# Fitting a minibinder to an acidic, leucine-rich HEAT repeat surface

This site places greasy and charged chemistry side by side. Leucines and alanines on the target's helices lie among aspartates and glutamates, so a binder has to cover nonpolar surface without stranding carboxylates away from water or a partner. The target is a HEAT repeat domain-containing protein from an unclassified member of candidate division NC10, and the binder is a helical, 74-residue miniprotein.

Target sequence: MGDSEQKRTAEEIRMRLEGLRGQDLTDAQVEAEVRDLLASGQAALPILLAQFREEDETLLAVATQALKAWEEPRPVEPLLDLLRDSEVGDLSKALILNILERYGLDVDDPELLGLGIDLEEYGVDADGNGNGKGSPG

Starting binder: MKKEEFLELLKYVMAGADDEESIERLVKAISEKTGFSEEEIRPLLDRMMKFMGARAAERALVLVYLYYLARRAQ

Co-folded model of the target and the binder:
């Protein structure tokens, strides 16, 4: 194939994505960006993962779709690292779970994902504090 | 929330329709289990639905709040 040399550097990928920040992309534009990111190979991966810490919704949409379509080997462990990170926001965590489910992981059981969650301690106060209010009531 | 209660909530999501009534029941159930108000929970769900299908967003919401409660318990 005459196109085997279409690798972009991480810097070129980063600059491209930064140019998209905050824009209202059409579905066709998202699809084209996703295709380019997948063709860029492993150089794109750290840049896509970084979007889950920054939470620009345009870039999140592109990154989520690219990672859902990521070929083997899929970046399961880096995504699990993001889930474990307390600084990663809830929207990003939800999107990561959606990606992992697309990969076929059983997201219904956090213990199987290796998240270090002990569900027996989830309701830490058996007689009332486990149902405590976190809101005005 | 014990693992069994968590799994039952996930089964409810998997079996339910994606209509407004089913979503309202889910948000209320999460509110009761976590203590967060429905006014805090629902906007997060609505944002998640922009990125994924309603069923996937509902599942992810349950998992995110399970993770939050587990961290709080530590």
């Amino acid at each position: 194939m005459g196109d085997s040399e279409q690798k972009r550097t991480a810097e070129e990928i980063r600059m491209r994505l930064e140019g998209l920040r905050g824009q209202d992309l059409t579905d066709a534009q998202v699809e084209a960006e996703v295709r380019d990111l997948l063709a860029s190979g492993q150089a794109a991966l750290p840049i896509l993962l970084a979007q889950f810490r920054e939470e620009d919704e345009t870039l999140l949409a592109v990154a989520t779709q690219a990672l859902k379509a990521w070929e083997e080997p899929r970046p399961v462990e880096p995504l699990l690292d993001l889930l474990r990170d307390s600084e990663v926001g809830d929207l990003s965590k939800a999107l990561i779970l959606n990606i992992l489910e697309r990969y076929g992981l059983d997201v219904d059981d956090p213990e199987l994902l290796g998240l270090g969650i002990d569900l027996e301690e989830y309701g830490v106060d058996a007689d009332g504090n486990g149902n405590g209010k976190g809101s005005p009531g | 929330m014990k693992k069994e209660e968590f799994l039952e909530l996930l089964k409810y999501v998997m079996a339910g329709a994606d209509d407004e009534e089913s979503i309202e029941r889910l948000v209320k159930a999460i509110s009761e289990k976590t203590g967060f108000s429905e006014e805090e929970i629902r906007p997060l769900l609505d944002r998640m639905m922009k990125f994924m299908g309603a069923r996937a967003a509902e599942r992810a919401l349950v998992l995110v709040y399970l993770y939050y409660l587990a961290r709080r318990a530590q």

Nothing here is measured experimentally; all structures and binding effects are computational predictions. Each round changes the working design, meaning the best binder up to that point, and is judged against it.

## The acidic rim and the central patch

Round 1 makes the change L10->E in binder helix 1, where the leucine rests against target D108. The variant's predicted engagement with the target fades. E10 puts a negative charge near D108, and repulsion is the probable cost. Binder F6 also loses target P110, and a new salt bridge from binder K50 to target E57 does not compensate. L10 stays.

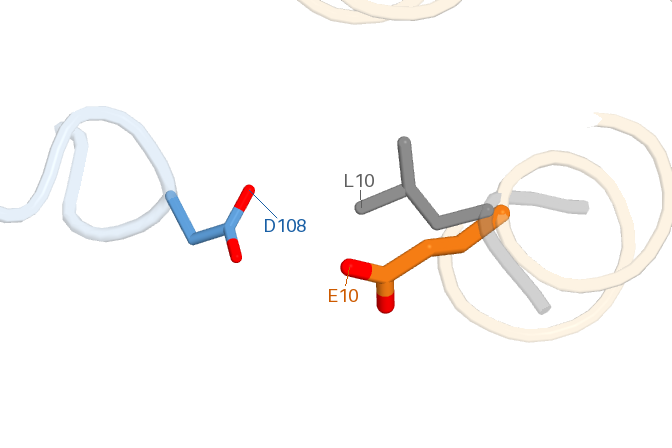
L10->E near target D108, with the old binder laid onto the new pose and, as in all close-ups, the old side chain gray, the new one orange and target residues blue. Here and below, any dashes link polar atoms that lie close in one sampled model; some don't hold up in repeat predictions, and the text doesn't count them.

Round 2 combines T34->L + L44->F. T34, in helix 2, has no stable target contact, while L44, in helix 3, lies against target D90 and L91. With this pair, the binder is expected to bind far less tightly, and no reliable binding arrangement emerges. The rigid ring may fit poorly where leucine sat, but the change at 34 could equally disturb the binder's fold. Neither is kept.

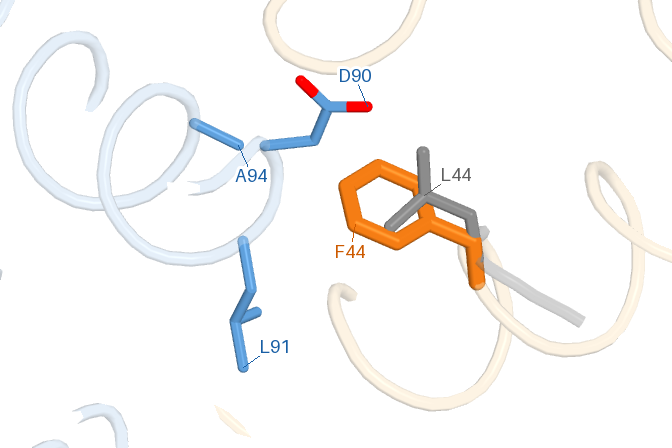
L44->F beside target D90, L91 and A94.

Round 3 tests A73->L at the tip of helix 4, where alanine grazes target E121. The variant is predicted to bind the target worse. L73 finds no lasting partner and the binder shifts. Its K50 gains target E57 and its R71 hydrogen-bonds to the backbone of target R84, but F6 and L10 lose target P110 and D108. Loosening of helix 1 may explain the decline, and the change is dropped.

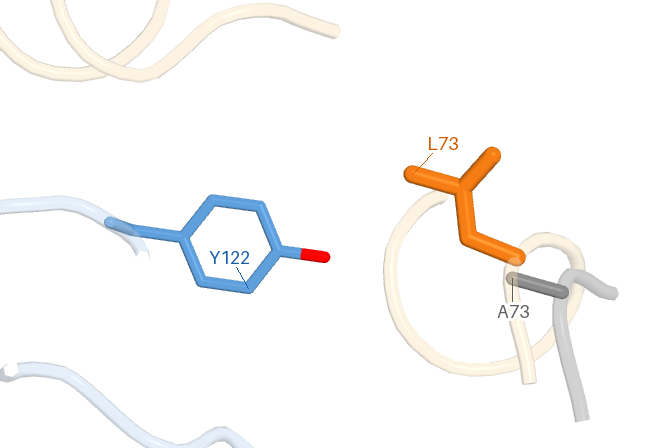
A73->L near target Y122, with the old binder laid onto the new pose.

Round 4 introduces M52->K in the loop after helix 3, where methionine covers target A94, L95 and N98. Computationally, this binder compares very unfavorably with the working design, and its placement becomes uncertain. Lysine is about as long as methionine, but its charged tip would likely be costly to bury against alanine and leucine. M52 remains.

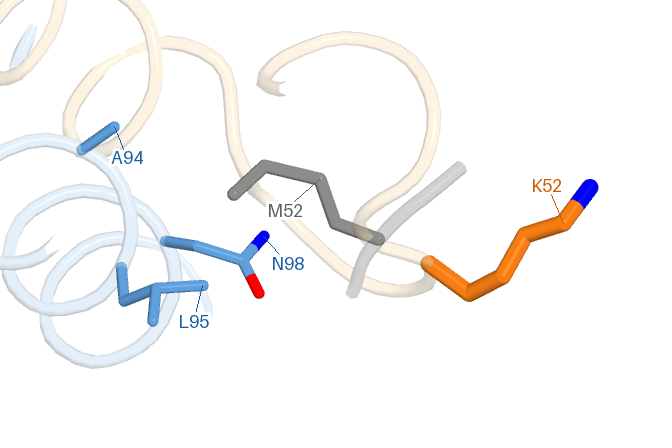
M52->K by target A94, L95 and N98, with the variant laid onto the earlier design's pose.

Round 5 makes L44->H alone, replacing the leucine that meets target D90 and L91. Carrying it, the binder forms a predicted interaction weaker than that of the working design. The binder moves, and H44 only brushes D90, leaving L91. A flat, polar ring seems a poor substitute for an aliphatic side chain here, so leucine is retained.

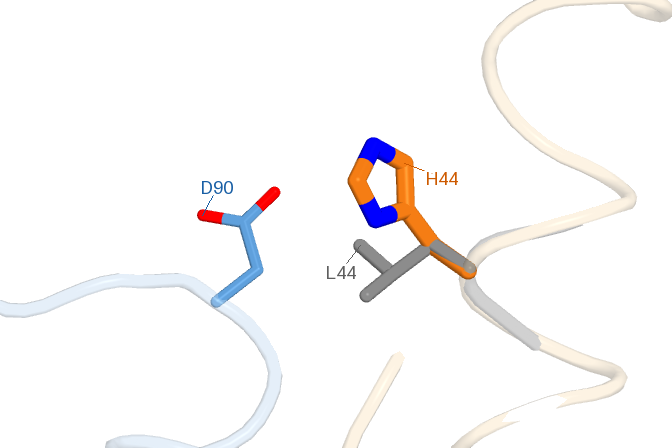
L44->H beside target D90, with the old binder laid onto the new pose.

Round 6 applies R47->F to the helix 3 arginine that forms a salt bridge with target E57. The variant's modelled engagement with the target fades sharply, and no dependable docking is found. Phenylalanine cannot pair with a carboxylate, so the change probably removes an electrostatic anchor and sets a nonpolar ring beside acidic residues. R47 stays.

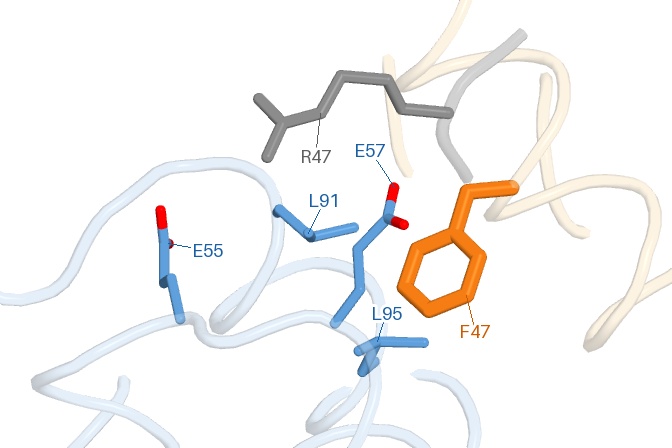
R47->F among target E55, E57, L91 and L95.

## Binder loops and the face of helix 4

Round 7 pairs G35->Y + F36->H in the loop after helix 2, where neither residue holds a steady target contact. With these changes, the binder is expected to bind much less tightly, and it has no well-defined position on the target. The contacts offer no explanation. Glycine may permit a turn, or phenylalanine may support the binder's core, but the effects cannot be separated. Both changes are discarded.

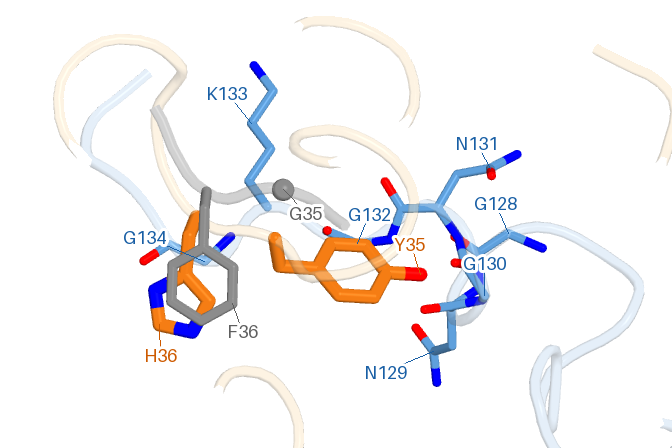
G35->Y + F36->H near target residues G128 to G134, with the variant laid onto the earlier design's pose.

Round 8 joins M1->G + V64->W. M1 touches target Y122 and shares a backbone hydrogen bond with it, while V64, in helix 4, sits against target D90, K93 and A94. The variant is predicted to bind far worse, and no trustworthy complex results. Tryptophan may be too large for the space valine fills, though losing the methionine side chain could also contribute. The working design is unchanged.

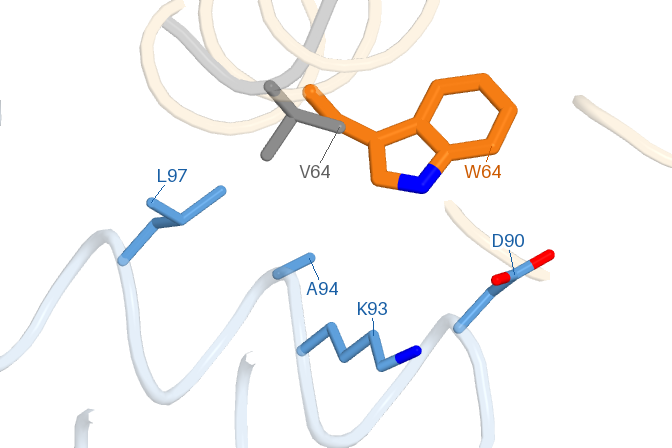
V64->W against target D90, K93, A94 and L97.

Round 9 makes A60->Y + Y65->F in helix 4. A60 touches target A94, and Y65 has no regular partner on the target. Computationally, this binder compares favorably with the working design and replaces it. Y60 keeps A94, extends over target L97 and N98, and hydrogen-bonds to N98 and E101, while F65 stays off the interface.

The binder also resettles. Its K3, L7 and R47 gain contacts with target D109, D108 and E55, respectively, while M52 gives up target A94 and L95, and L63 loses its firm contact with target L97. Tyrosine plausibly suits this mixed surface because its ring covers nonpolar atoms and its hydroxyl serves polar ones, although no variant separates its effect from that of F65.

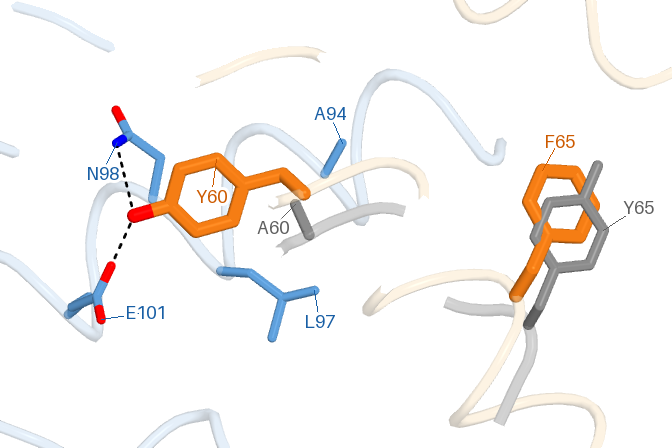
A60->Y + Y65->F, with target A94, L97, N98 and E101.

Round 10 tests Y67->L + R71->E farther along helix 4. In the working design, Y67 contacts target L97, P110 and L113 and hydrogen-bonds to the backbone of V107, while R71 leans on target L115. Carrying the pair, the binder forms a weaker predicted interaction. It shifts so that L67 meets target L115 and E71 meets S86, and binder K3, F6 and L7 lose contacts with target D108 and D109. Leucine lacks tyrosine's reach and hydroxyl, and glutamate adds negative charge near an acidic target. Either could be responsible, and neither is kept.

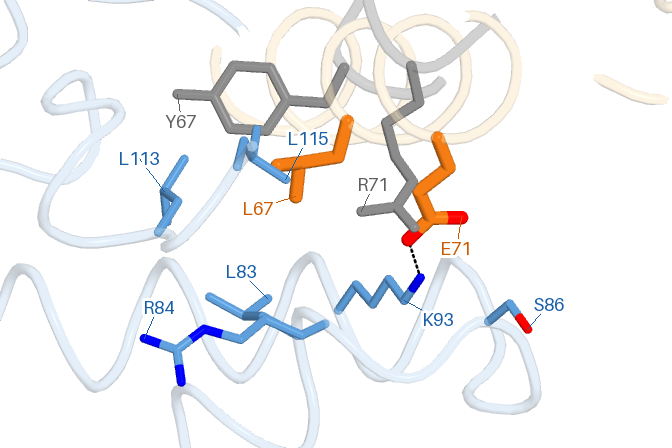
Y67->L + R71->E among target L83, R84, S86, K93, L113 and L115, with the old binder laid onto the new pose.

## Helix 3 and the tip of helix 4

Round 11 introduces M48->L in helix 3, where methionine lies on target L91 and A94. The variant's predicted engagement with the target intensifies, and it becomes the working design. L48 touches the same residues, while the binder shifts and Y67 loses both target P110 and its hydrogen bond to V107. The contacts therefore do not account for the gain. Leucine, being less flexible, may fill this nonpolar spot with less loss of freedom.

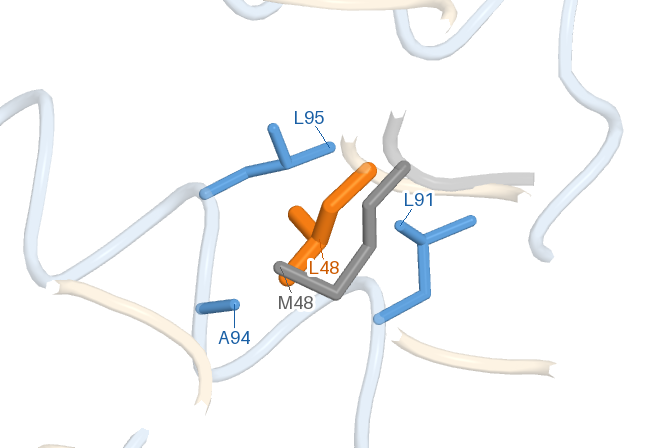
M48->L against target L91, A94 and L95.

Round 12 makes A73->G at a position that now has no stable target contact. With it, the binder is expected to bind about as tightly. G73 also stays clear of the target, while binder Y67 contacts target L97 and regains its hydrogen bond to the V107 backbone. Glycine usually weakens a helix, but perhaps matters little this near the chain's end. The working design keeps alanine.

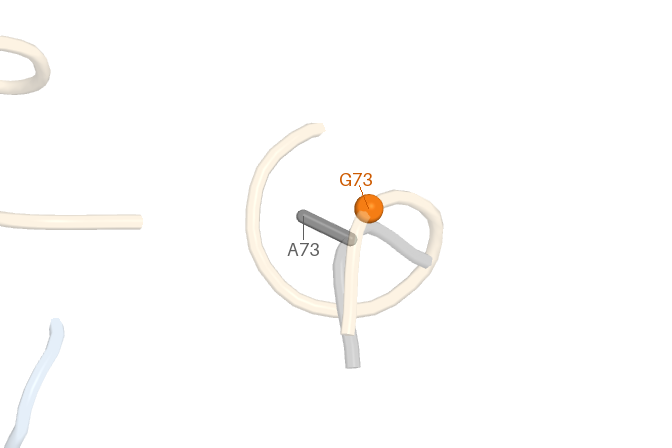
A73->G, with no target residue close enough to be drawn.

Round 13 applies A73->L, as in round 3, but to an alanine that no longer reaches the target. The variant is predicted to bind better and becomes the working design. L73 makes no steady target contact, but binder Y67 lies against target L97 and V107 and hydrogen-bonds to the V107 backbone. Much of that also occurs with glycine, so the contacts leave the gain largely unexplained. The opposite outcomes of the same change suggest an indirect effect that depends on the surrounding sequence and the binder's seating.

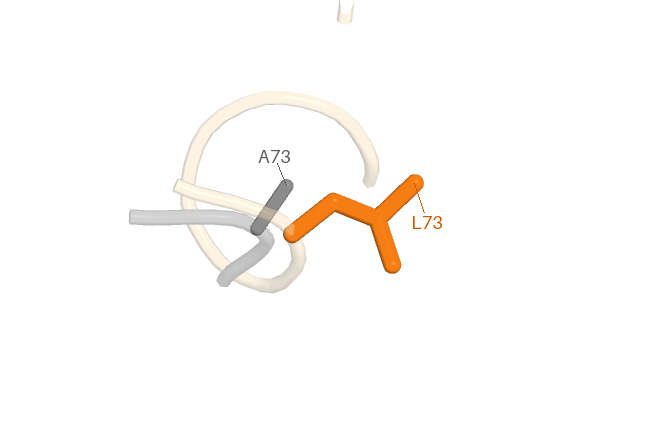
A73->L, with no target residue close enough to be drawn.

## The flank of helix 4 and the N terminus

Round 14 tests L66->Q at a helix 4 leucine with no consistent target contact in the working design. Computationally, the variant compares very unfavorably. Q66 skims target L119 and the binder moves. Its V64, Y67 and A70 gain target D90, L115 and Y122, respectively, but K3 and F6 lose target P110, and F6 also loses D108. L66 may help hold the binder's helices in register, a job less suited to a polar amide. It is retained.

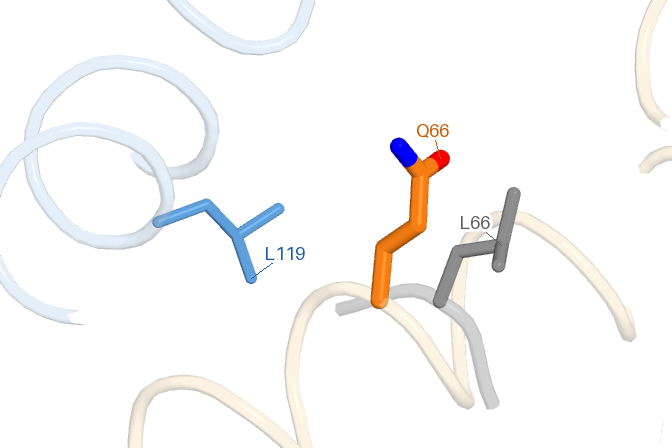
L66->Q near target L119, with the old binder laid onto the new pose.

Round 15 combines L7->V + L63->Y. L7 rests on target D108, and L63 lightly touches target L97, V107 and D108. Carrying both changes, the binder forms a much weaker predicted interaction. Y63 presses against V107 and D108, but V7 loses the target. The salt bridges from binder K50 to target E57 and binder R59 to target D108 disappear, as does the contact of binder Y60 with target A94. The ring may crowd the loop, or valine may be too short and too poor a helix former. Both leucines stay.

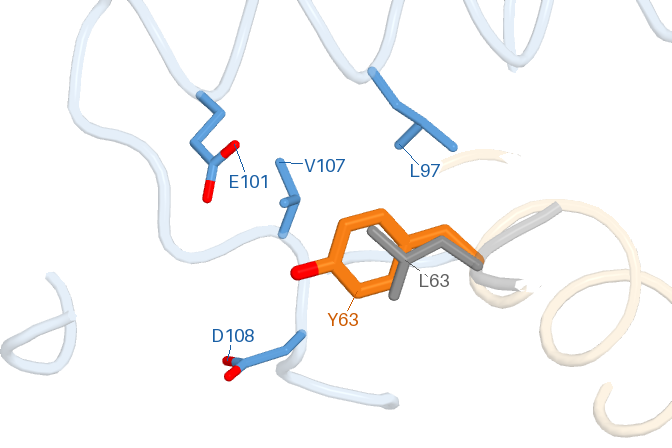
L63->Y among target L97, E101, V107 and D108.

Round 16 pairs M1->S + L66->Q. M1 now only grazes target P110, and L66 has no steady target partner. The variant's computed engagement with the target fades markedly. S1 makes no lasting contact, and Q66 brushes target P110 and L119. As the binder shifts, Y67 and A70 pick up target L115 and I117, while K3 loses target D106, D109 and P110. Since L66->Q alone causes a large predicted loss, it probably accounts for much of this one. The pair is set aside.

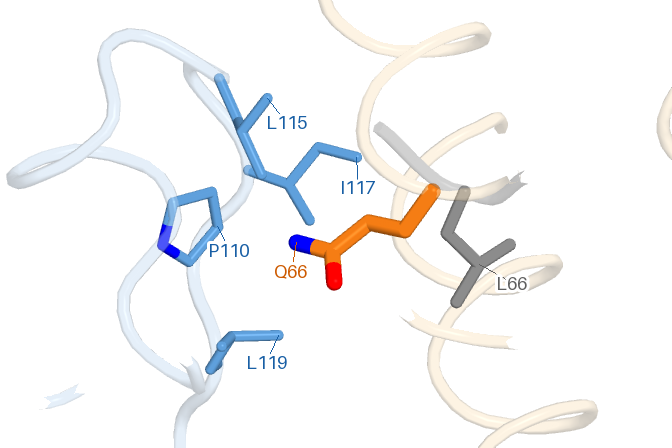
L66->Q among target P110, L115, I117 and L119, with the old binder laid onto the new pose.

Round 17 isolates M1->S, removing the methionine that skims target P110. With it, the binder is expected to bind less tightly, though the decline is smaller than in round 16. S1 stays off the target. Binder L63 gains target V107, but F6, K50 and Y67 lose target D108, E57 and L97, respectively. Methionine may help seat the N-terminal end, although its light contact hardly explains such scattered losses. M1 stays.

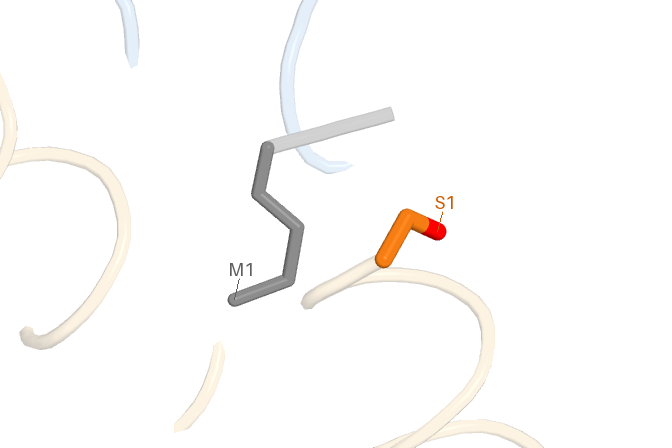
M1->S, with the old binder laid onto the new pose and no target residue close enough to be drawn.

## What the site asks of a binder

The best design overall comes from round 13 and carries M48->L + A60->Y + Y65->F + A73->L. It is predicted to bind far better than the starting design, with a confidently modelled interface.

Final binder: MKKEEFLELLKYVMAGADDEESIERLVKAISEKTGFSEEEIRPLLDRLMKFMGARAAERYLVLVFLYYLARRLQ

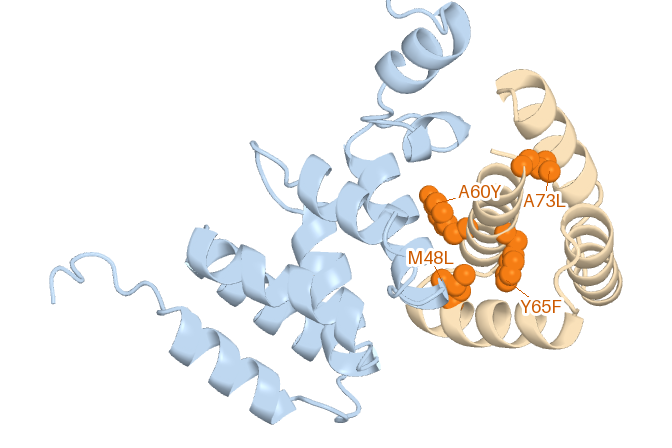
The whole final complex, with the target pale blue, the binder pale orange and side chains that differ from the start as orange spheres.

The predictions favor a nonpolar center. Binder L44, L48, F51 and V64 together cover the patch formed by target L91, A94 and L95, with leucine preferred to histidine at 44 and to methionine at 48. Tyrosines serve the mixed border. Binder Y60 reaches target L97, N98 and E101, Y67 lies against the V107 to L113 stretch and hydrogen-bonds to its backbone, and Y68 hydrogen-bonds to target D90. The support for Y60 and Y67 comes from paired changes, and Y68 is untested.

Around the rim, the modelled interface favors positive charge. Binder R47 pairs with target E55 and E57, K50 with E57, R59 with E101 and D108, and K3 with D106. Binder F6, L7 and L10 rest on the loop around target D108.

The predictions argue against an acid at binder position 10, a lysine at 52, loss of the arginine at 47, and polar replacements for M1 or L66. Larger aromatics at 44, 63 and 64 also look risky, though each appears only alongside another change. Positions with little target contact still matter: leucine is favored at 66, and at 73 only once the changes at 48, 60 and 65 are in place.